The starting design is a 67-residue helical minibinder against intraflagellar transport protein 25 homolog.

Target sequence: MFLIIQPKLSERMKSTDLCLSSEGTEVILATSSDEKYPPENIIDGSSETFWTTTGMFPQEFIINFHKCVKISKLTIQCYLVRSLRIEKSLSKDPVDFEECVEKDLQYTEGALQTEEFSLPEFQATYLRFIIKSAFDHFVSVHTVMAEGLVDNI

Starting design: QSPIERHDQFRQDFVDGLTPEQKAEFDELSKANKAVYARAAARGGFTPEERRESQELLAAILLLPDQ

Structure prediction before any mutation:
């Protein structure tokens, strides 16, 4: 028997987007919202929908995967965001967050901002996104995507 | 309508909901913020003071309806 016959066994747990509500992922906190553009729009898999902030910066939202996942790539599509911080937690509760990304974004008039972060693989049950500052008094987040593996159960 | 156009319409709806007095203040605050951006563009970046100034102007805009 050829010992490498199953070179992609781990891929049956692989997901190109762990942040989808269809994968059981939930936005459990958003620090402001408008009824027309709620935070659930961040994880519906569409850049046509968005969450909009309606409060003073910093503003944040927290994603709960409801399971332990392994992540190697994060992508965010947003509009008018100046400074972004992303944190992770492997805790059972949304506590003990550690930084994994901090970046000042570029803004081009009339264009969505798409940022991809290839990272050393890490485990998480939560992601926390902090919009520290903005180019305008409202910003929007259209999608967040996490590529990786469902680590366990 | 694109998602950017919907966002921009949401922003315009905020402005359209202001009283005439609040709208005059919005215009002054917006002008001041655009001036910060123009200075930063001419230099090729924002100073810490310019980031703070813009943040304060944007916060003042957001709070206009509470007046």

The binder's first helix lies across the target's aromatic residues Phe50, Tyr79 and Phe138. Helix 2 reaches the target loop running from Phe135 to Phe138, and helix 3 extends past that loop, from target Arg82 to Met56. All structures and changes in binding described here come from computational prediction, and none is measured experimentally.

## Variant 1: position 51

Changing binder Arg51 to Asp is predicted to be highly advantageous. This helix 3 arginine pairs with target Asp104 but sits close to the positive target Arg82. Aspartate forms a salt bridge with Arg82 instead, probably turning repulsion into attraction. The substitution is carried forward.

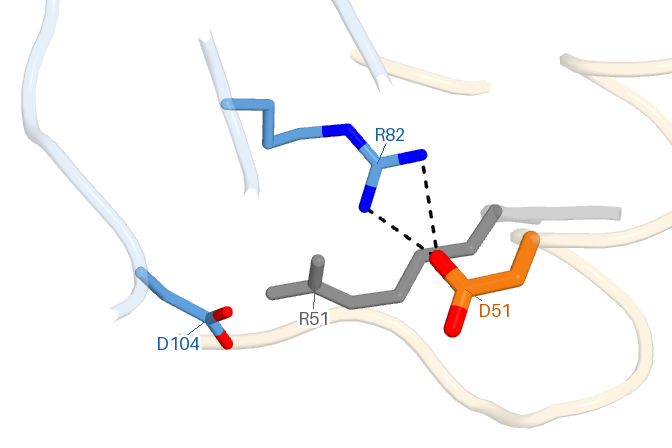
Arg51 to Asp beside target Arg82 and Asp104, with the old side chain gray, the new one orange and target residues blue. Throughout, dashed lines are the polar contacts of just the one model drawn; the text follows the consensus of the predictions, so the two can differ.

## Variant 2: positions 14 and 61

With Phe14 to Thr and Ile61 to Tyr, predicted affinity is much lower than for the best design so far. Both original residues rest against target His137. Threonine reaches only target Phe138, and tyrosine finds no stable partner, so either loss could contribute.

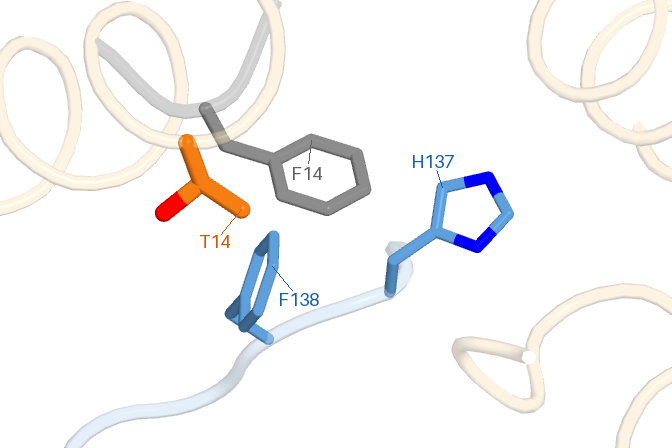
Phe14 to Thr, with target His137 and Phe138.

## Variant 3: position 62

Leu62 to Asn makes this design far less likely to bind, by the model. From helix 3, leucine covers target Gly55, Met56, His137 and Phe138. Asparagine trades that packing for a hydrogen bond to the His137 backbone, apparently a poor exchange in this setting.

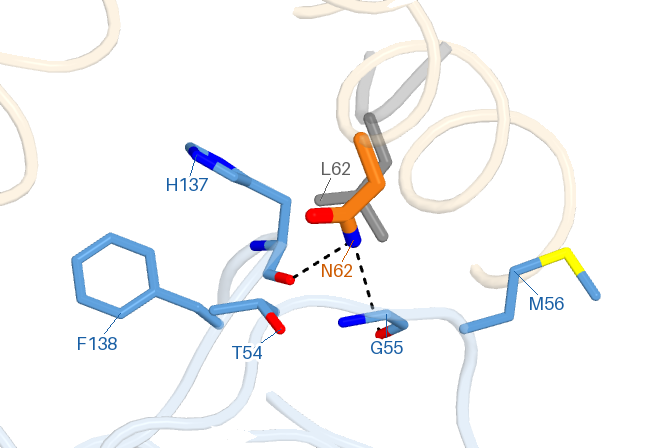
Leu62 to Asn, with target Gly55, Met56, His137 and Phe138.

## Variant 4: positions 46 and 51

Together, Phe46 to Trp and Asp51 to Gln are predicted to be damaging. The binder's loop residue 46 still lies against target Arg82, but neutral glutamine only grazes it. The missing salt bridge is a plausible cause, although the tryptophan may also matter.

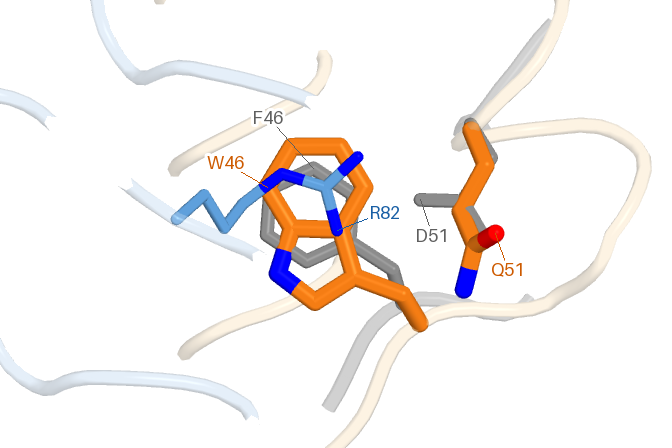
Phe46 to Trp and Asp51 to Gln, with target Arg82.

## Variant 5: positions 8 and 14

Asp8 to Tyr with Phe14 to Val sharply lowers predicted affinity. Beforehand, these helix 1 residues supply a hydrogen bond to target Tyr79 and packing against target His137 and Phe138. The model cannot place the variant reliably, so its contacts are unknown.

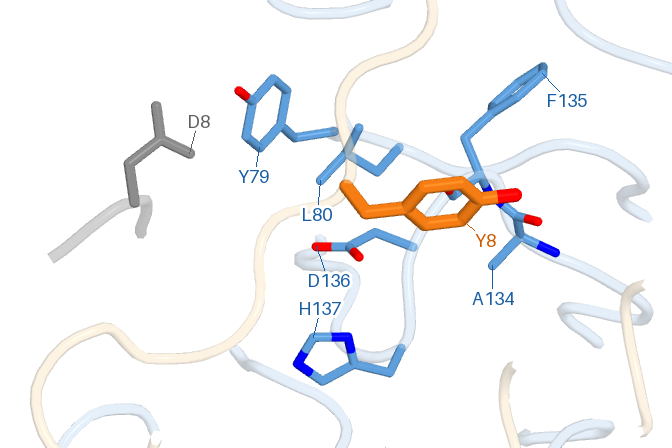
Asp8 to Tyr, overlaid on the earlier design's pose, with target Tyr79, Leu80 and Asp136.

## Variant 6: position 3

Predicted affinity falls on changing Pro3 to Phe, at the start of helix 1. The ring keeps target His142 and exchanges target Glu48 for Phe50 and Leu112. These contacts do not readily explain the decline.

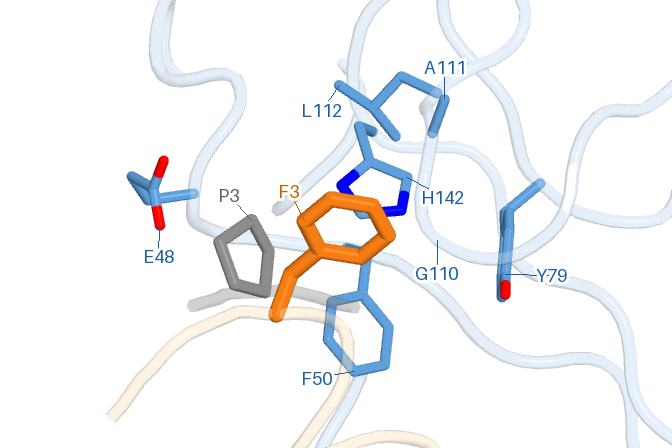
Pro3 to Phe, with target Glu48, Phe50, Leu112 and His142.

## Variant 7: positions 4 and 10

Combining Ile4 to His with Phe10 to Tyr is predicted to be very damaging. Histidine hydrogen-bonds to the target Gly110 backbone but leaves Ala111 and Leu112. Tyrosine bonds to target Asp34 but leaves Lys36 and Thr54. The added polar contacts seem not to repay the lost packing.

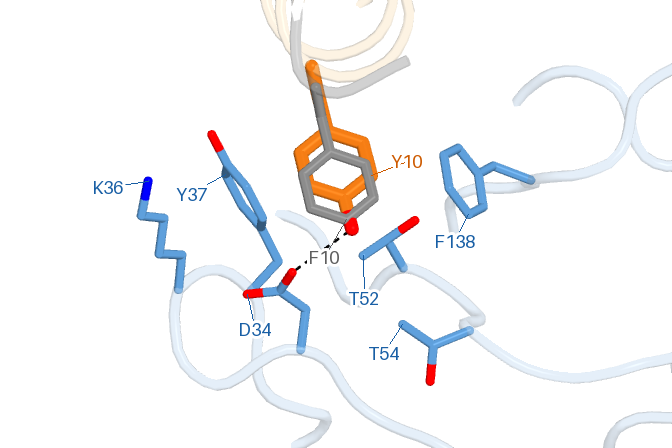
Phe10 to Tyr, with target Asp34, Lys36, Tyr37 and Thr54.

## Variant 8: positions 14 and 63

The model rates Phe14 to Met plus Leu63 to Ser as much less likely to bind. Methionine retains target Phe138 but loses His137, while the small serine gives up target Met56. Reduced nonpolar contact at either site may be responsible.

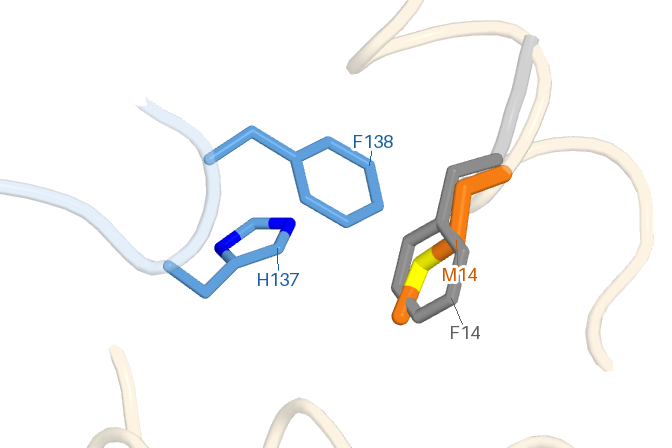
Phe14 to Met, with target His137 and Phe138.

## Variant 9: position 61

Ile61 to His brings a large drop in predicted affinity. Histidine keeps the contact with target His137 and adds a hydrogen bond to it, as does binder Ser30. However, binder Arg11 and Phe14 lose their hold on His137, suggesting that the polar newcomer disturbs the surrounding packing.

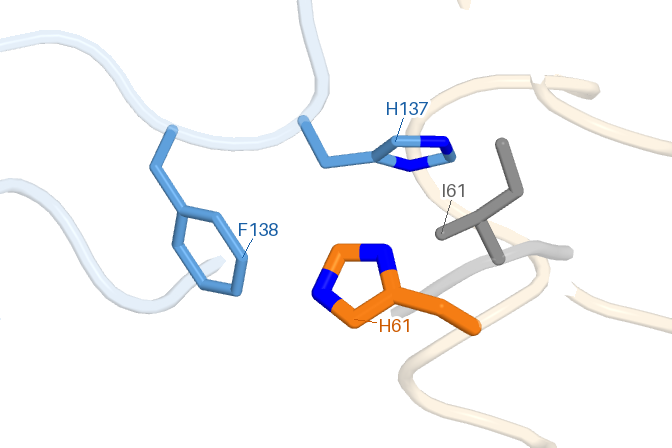
Ile61 to His, with target His137 and Phe138.

## Variant 10: positions 3 and 11

Pro3 to Ile and Arg11 to Glu are jointly predicted to be strongly damaging. Isoleucine swaps target Glu48 for Leu112. Glutamate replaces a salt bridge to target Asp136 with a like charge nearby. Repulsion is plausible, but its effect cannot be separated from the change at position 3.

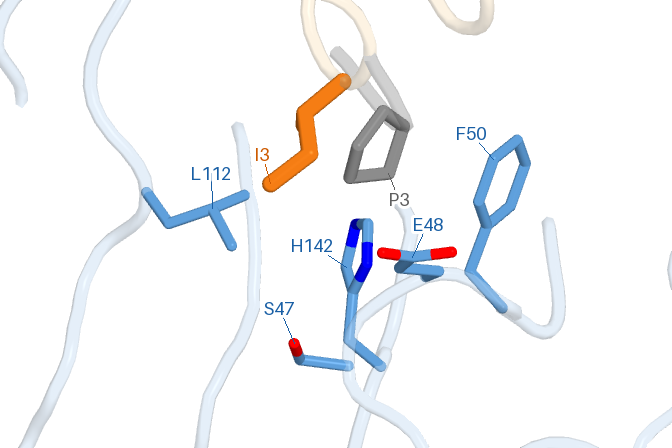
Pro3 to Ile, with target Glu48, Leu112 and His142.

## Variant 11: positions 26 and 61

Phe26 to Leu with Ile61 to Met is predicted to be tolerated, leaving binding about unchanged. Leucine, on helix 2, largely withdraws from target His137, while methionine preserves isoleucine's contact there, perhaps because it is similarly nonpolar. Neither substitution is kept.

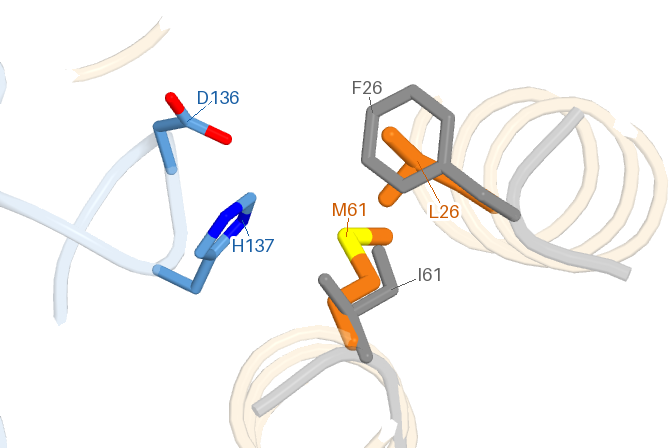
Phe26 to Leu and Ile61 to Met, with target Asp136 and His137.

## Variant 12: position 58

After Leu58 to Lys, predicted affinity is far lower. Lysine still meets target Asp136 and His137, adding Phe57 and a hydrogen bond to the Ala134 backbone. Yet binder Phe10, Phe14 and Leu62 each lose some packing, so a long charged chain may fit poorly here.

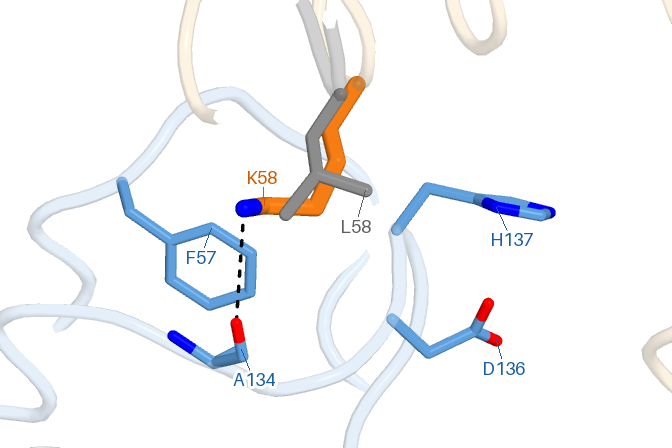
Leu58 to Lys, with target Phe57, Ala134, Asp136 and His137.

## Variant 13: positions 37 and 62

Changing binder Tyr37 to Arg and Leu62 to Ala makes binding less likely, by the model. Arginine keeps the backbone hydrogen bond to target Phe135 and exchanges the one to Ala134 for a bond to Tyr107. Alanine surrenders nearly all of leucine's packing, which may contribute to the decline.

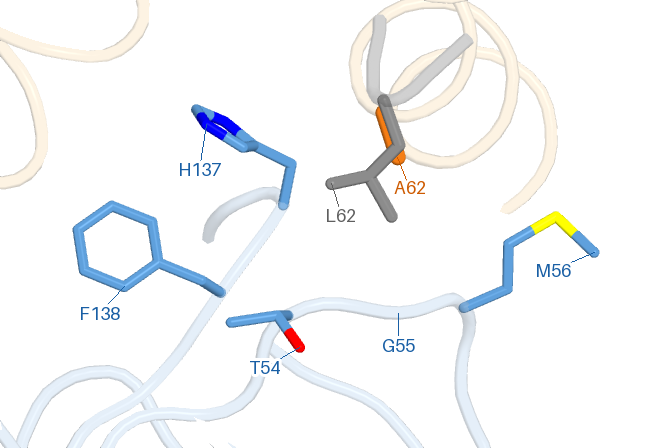
Leu62 to Ala, with target Gly55, Met56, His137 and Phe138.

## Variant 14: positions 11 and 62

Arg11 to Ala with Leu62 to Asn is predicted to be advantageous. Position 11 loses its salt bridge to target Asp136, but its backbone hydrogen-bonds to target His137. Asn62 bonds to the His137 backbone while retaining target Gly55 and Met56, and binder His7 gains a bond to the target Phe138 backbone.

Only Ala11 distinguishes this design from variant 3, so the value of Asn62 depends on context. Removing the bulky arginine may let the helices settle differently. Both substitutions join Asp51 in the best design so far.

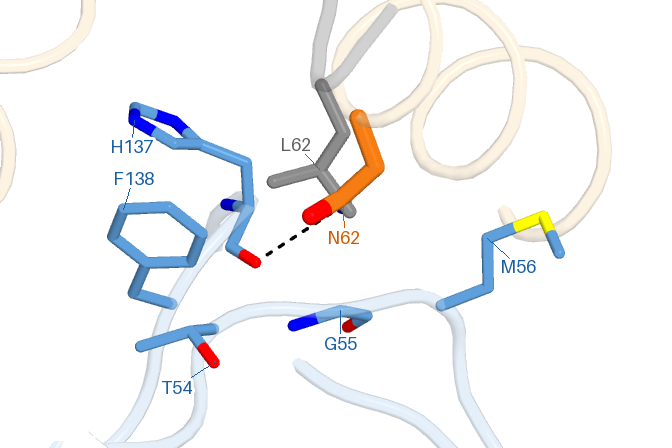
Leu62 to Asn, with target Gly55, Met56, His137 and Phe138.

## Variant 15: position 62

Asn62 to Ala is predicted to be severely damaging. Alanine cannot make the side-chain hydrogen bond to target His137, loses Met56 and merely brushes Gly55 and Phe138. It appears too short to span these target loops.

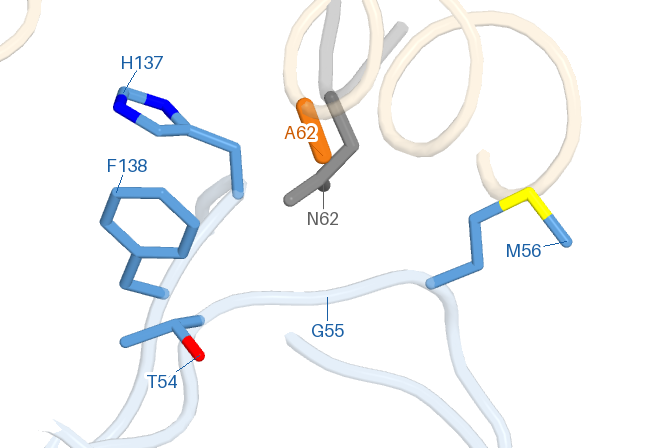
Asn62 to Ala, with target Gly55, Met56, His137 and Phe138.

## Variant 16: positions 3 and 7

With Pro3 to Phe and His7 to Lys, the modelled design is far less likely to bind. Lysine keeps target Tyr79 and Phe138 as neighbors but loses histidine's other packing and its hydrogen bonds to Ser140 and the Phe138 backbone. Phenylalanine, already unfavorable alone, leaves target Glu48 and Phe50, so both may contribute.

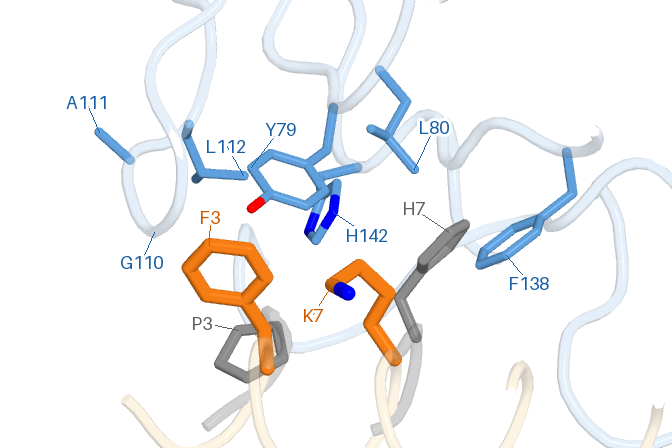
Pro3 to Phe and His7 to Lys, with target Tyr79, Leu112, Phe138 and His142.

## Variant 17: position 37

Predicted affinity is higher on changing binder Tyr37 to Asn. Asparagine gives up the ring packing and the bond to target Ala134, but still hydrogen-bonds to the target Phe135 backbone. Binder Asn33 now bonds there too, possibly because the smaller neighbor allows a closer approach. The substitution is kept.

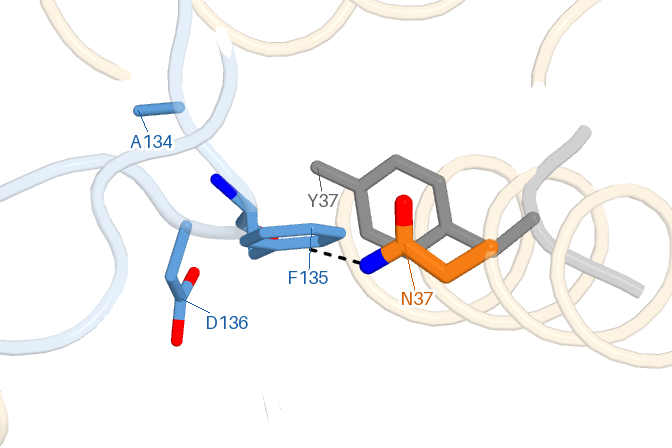
Binder Tyr37 to Asn, with target Ala134, Phe135 and Asp136.

## Variant 18: position 10

Phe10 to Ser greatly reduces predicted affinity. The ring spans target Asp34, Tyr37, Thr52, Thr54 and Phe138, of which serine reaches only Tyr37 and Phe138. Binder His7 also loses contacts, suggesting that the ring helps seat helix 1.

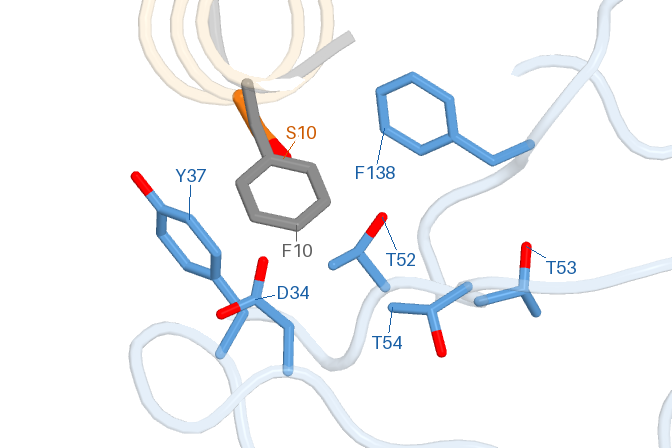
Phe10 to Ser, with target Asp34, Tyr37, Thr52, Thr54 and Phe138.

## The best design and the target's preferences

Variant 17 is the best overall. It carries Arg11 to Ala, Tyr37 to Asn, Arg51 to Asp and Leu62 to Asn, with a confidently modelled interface and much higher predicted affinity than the start.

Final design: QSPIERHDQFAQDFVDGLTPEQKAEFDELSKANKAVNARAAARGGFTPEEDRESQELLAAINLLPDQ

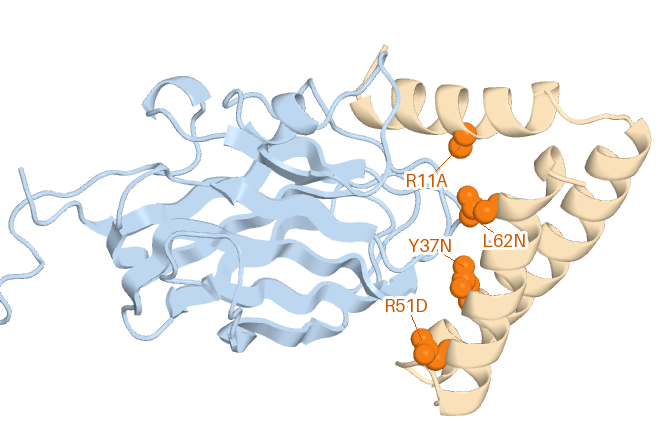
The final complex, with the target pale blue, the binder pale orange and side chains that differ from the start as orange spheres.

On binder helix 1, the predictions favor phenylalanine at 10 and proline over phenylalanine at 3. They also support nonpolar Ile4, hydrogen-bonding His7 and aromatic Phe14, although that evidence comes from paired substitutions. On the other helices, they favor an acidic residue at 51 facing target Arg82, nonpolar side chains at 58 and 61 against target His137, and asparagine at 37 bonding to the target backbone. Position 62 suits leucine when Arg11 is present, and asparagine with Ala11 ranks higher still.

The predictions argue against like charges near target Arg82 or Asp136, very small side chains at binder positions 10 and 62, and hydrogen bonds gained at the expense of the packing around binder positions 58 and 61.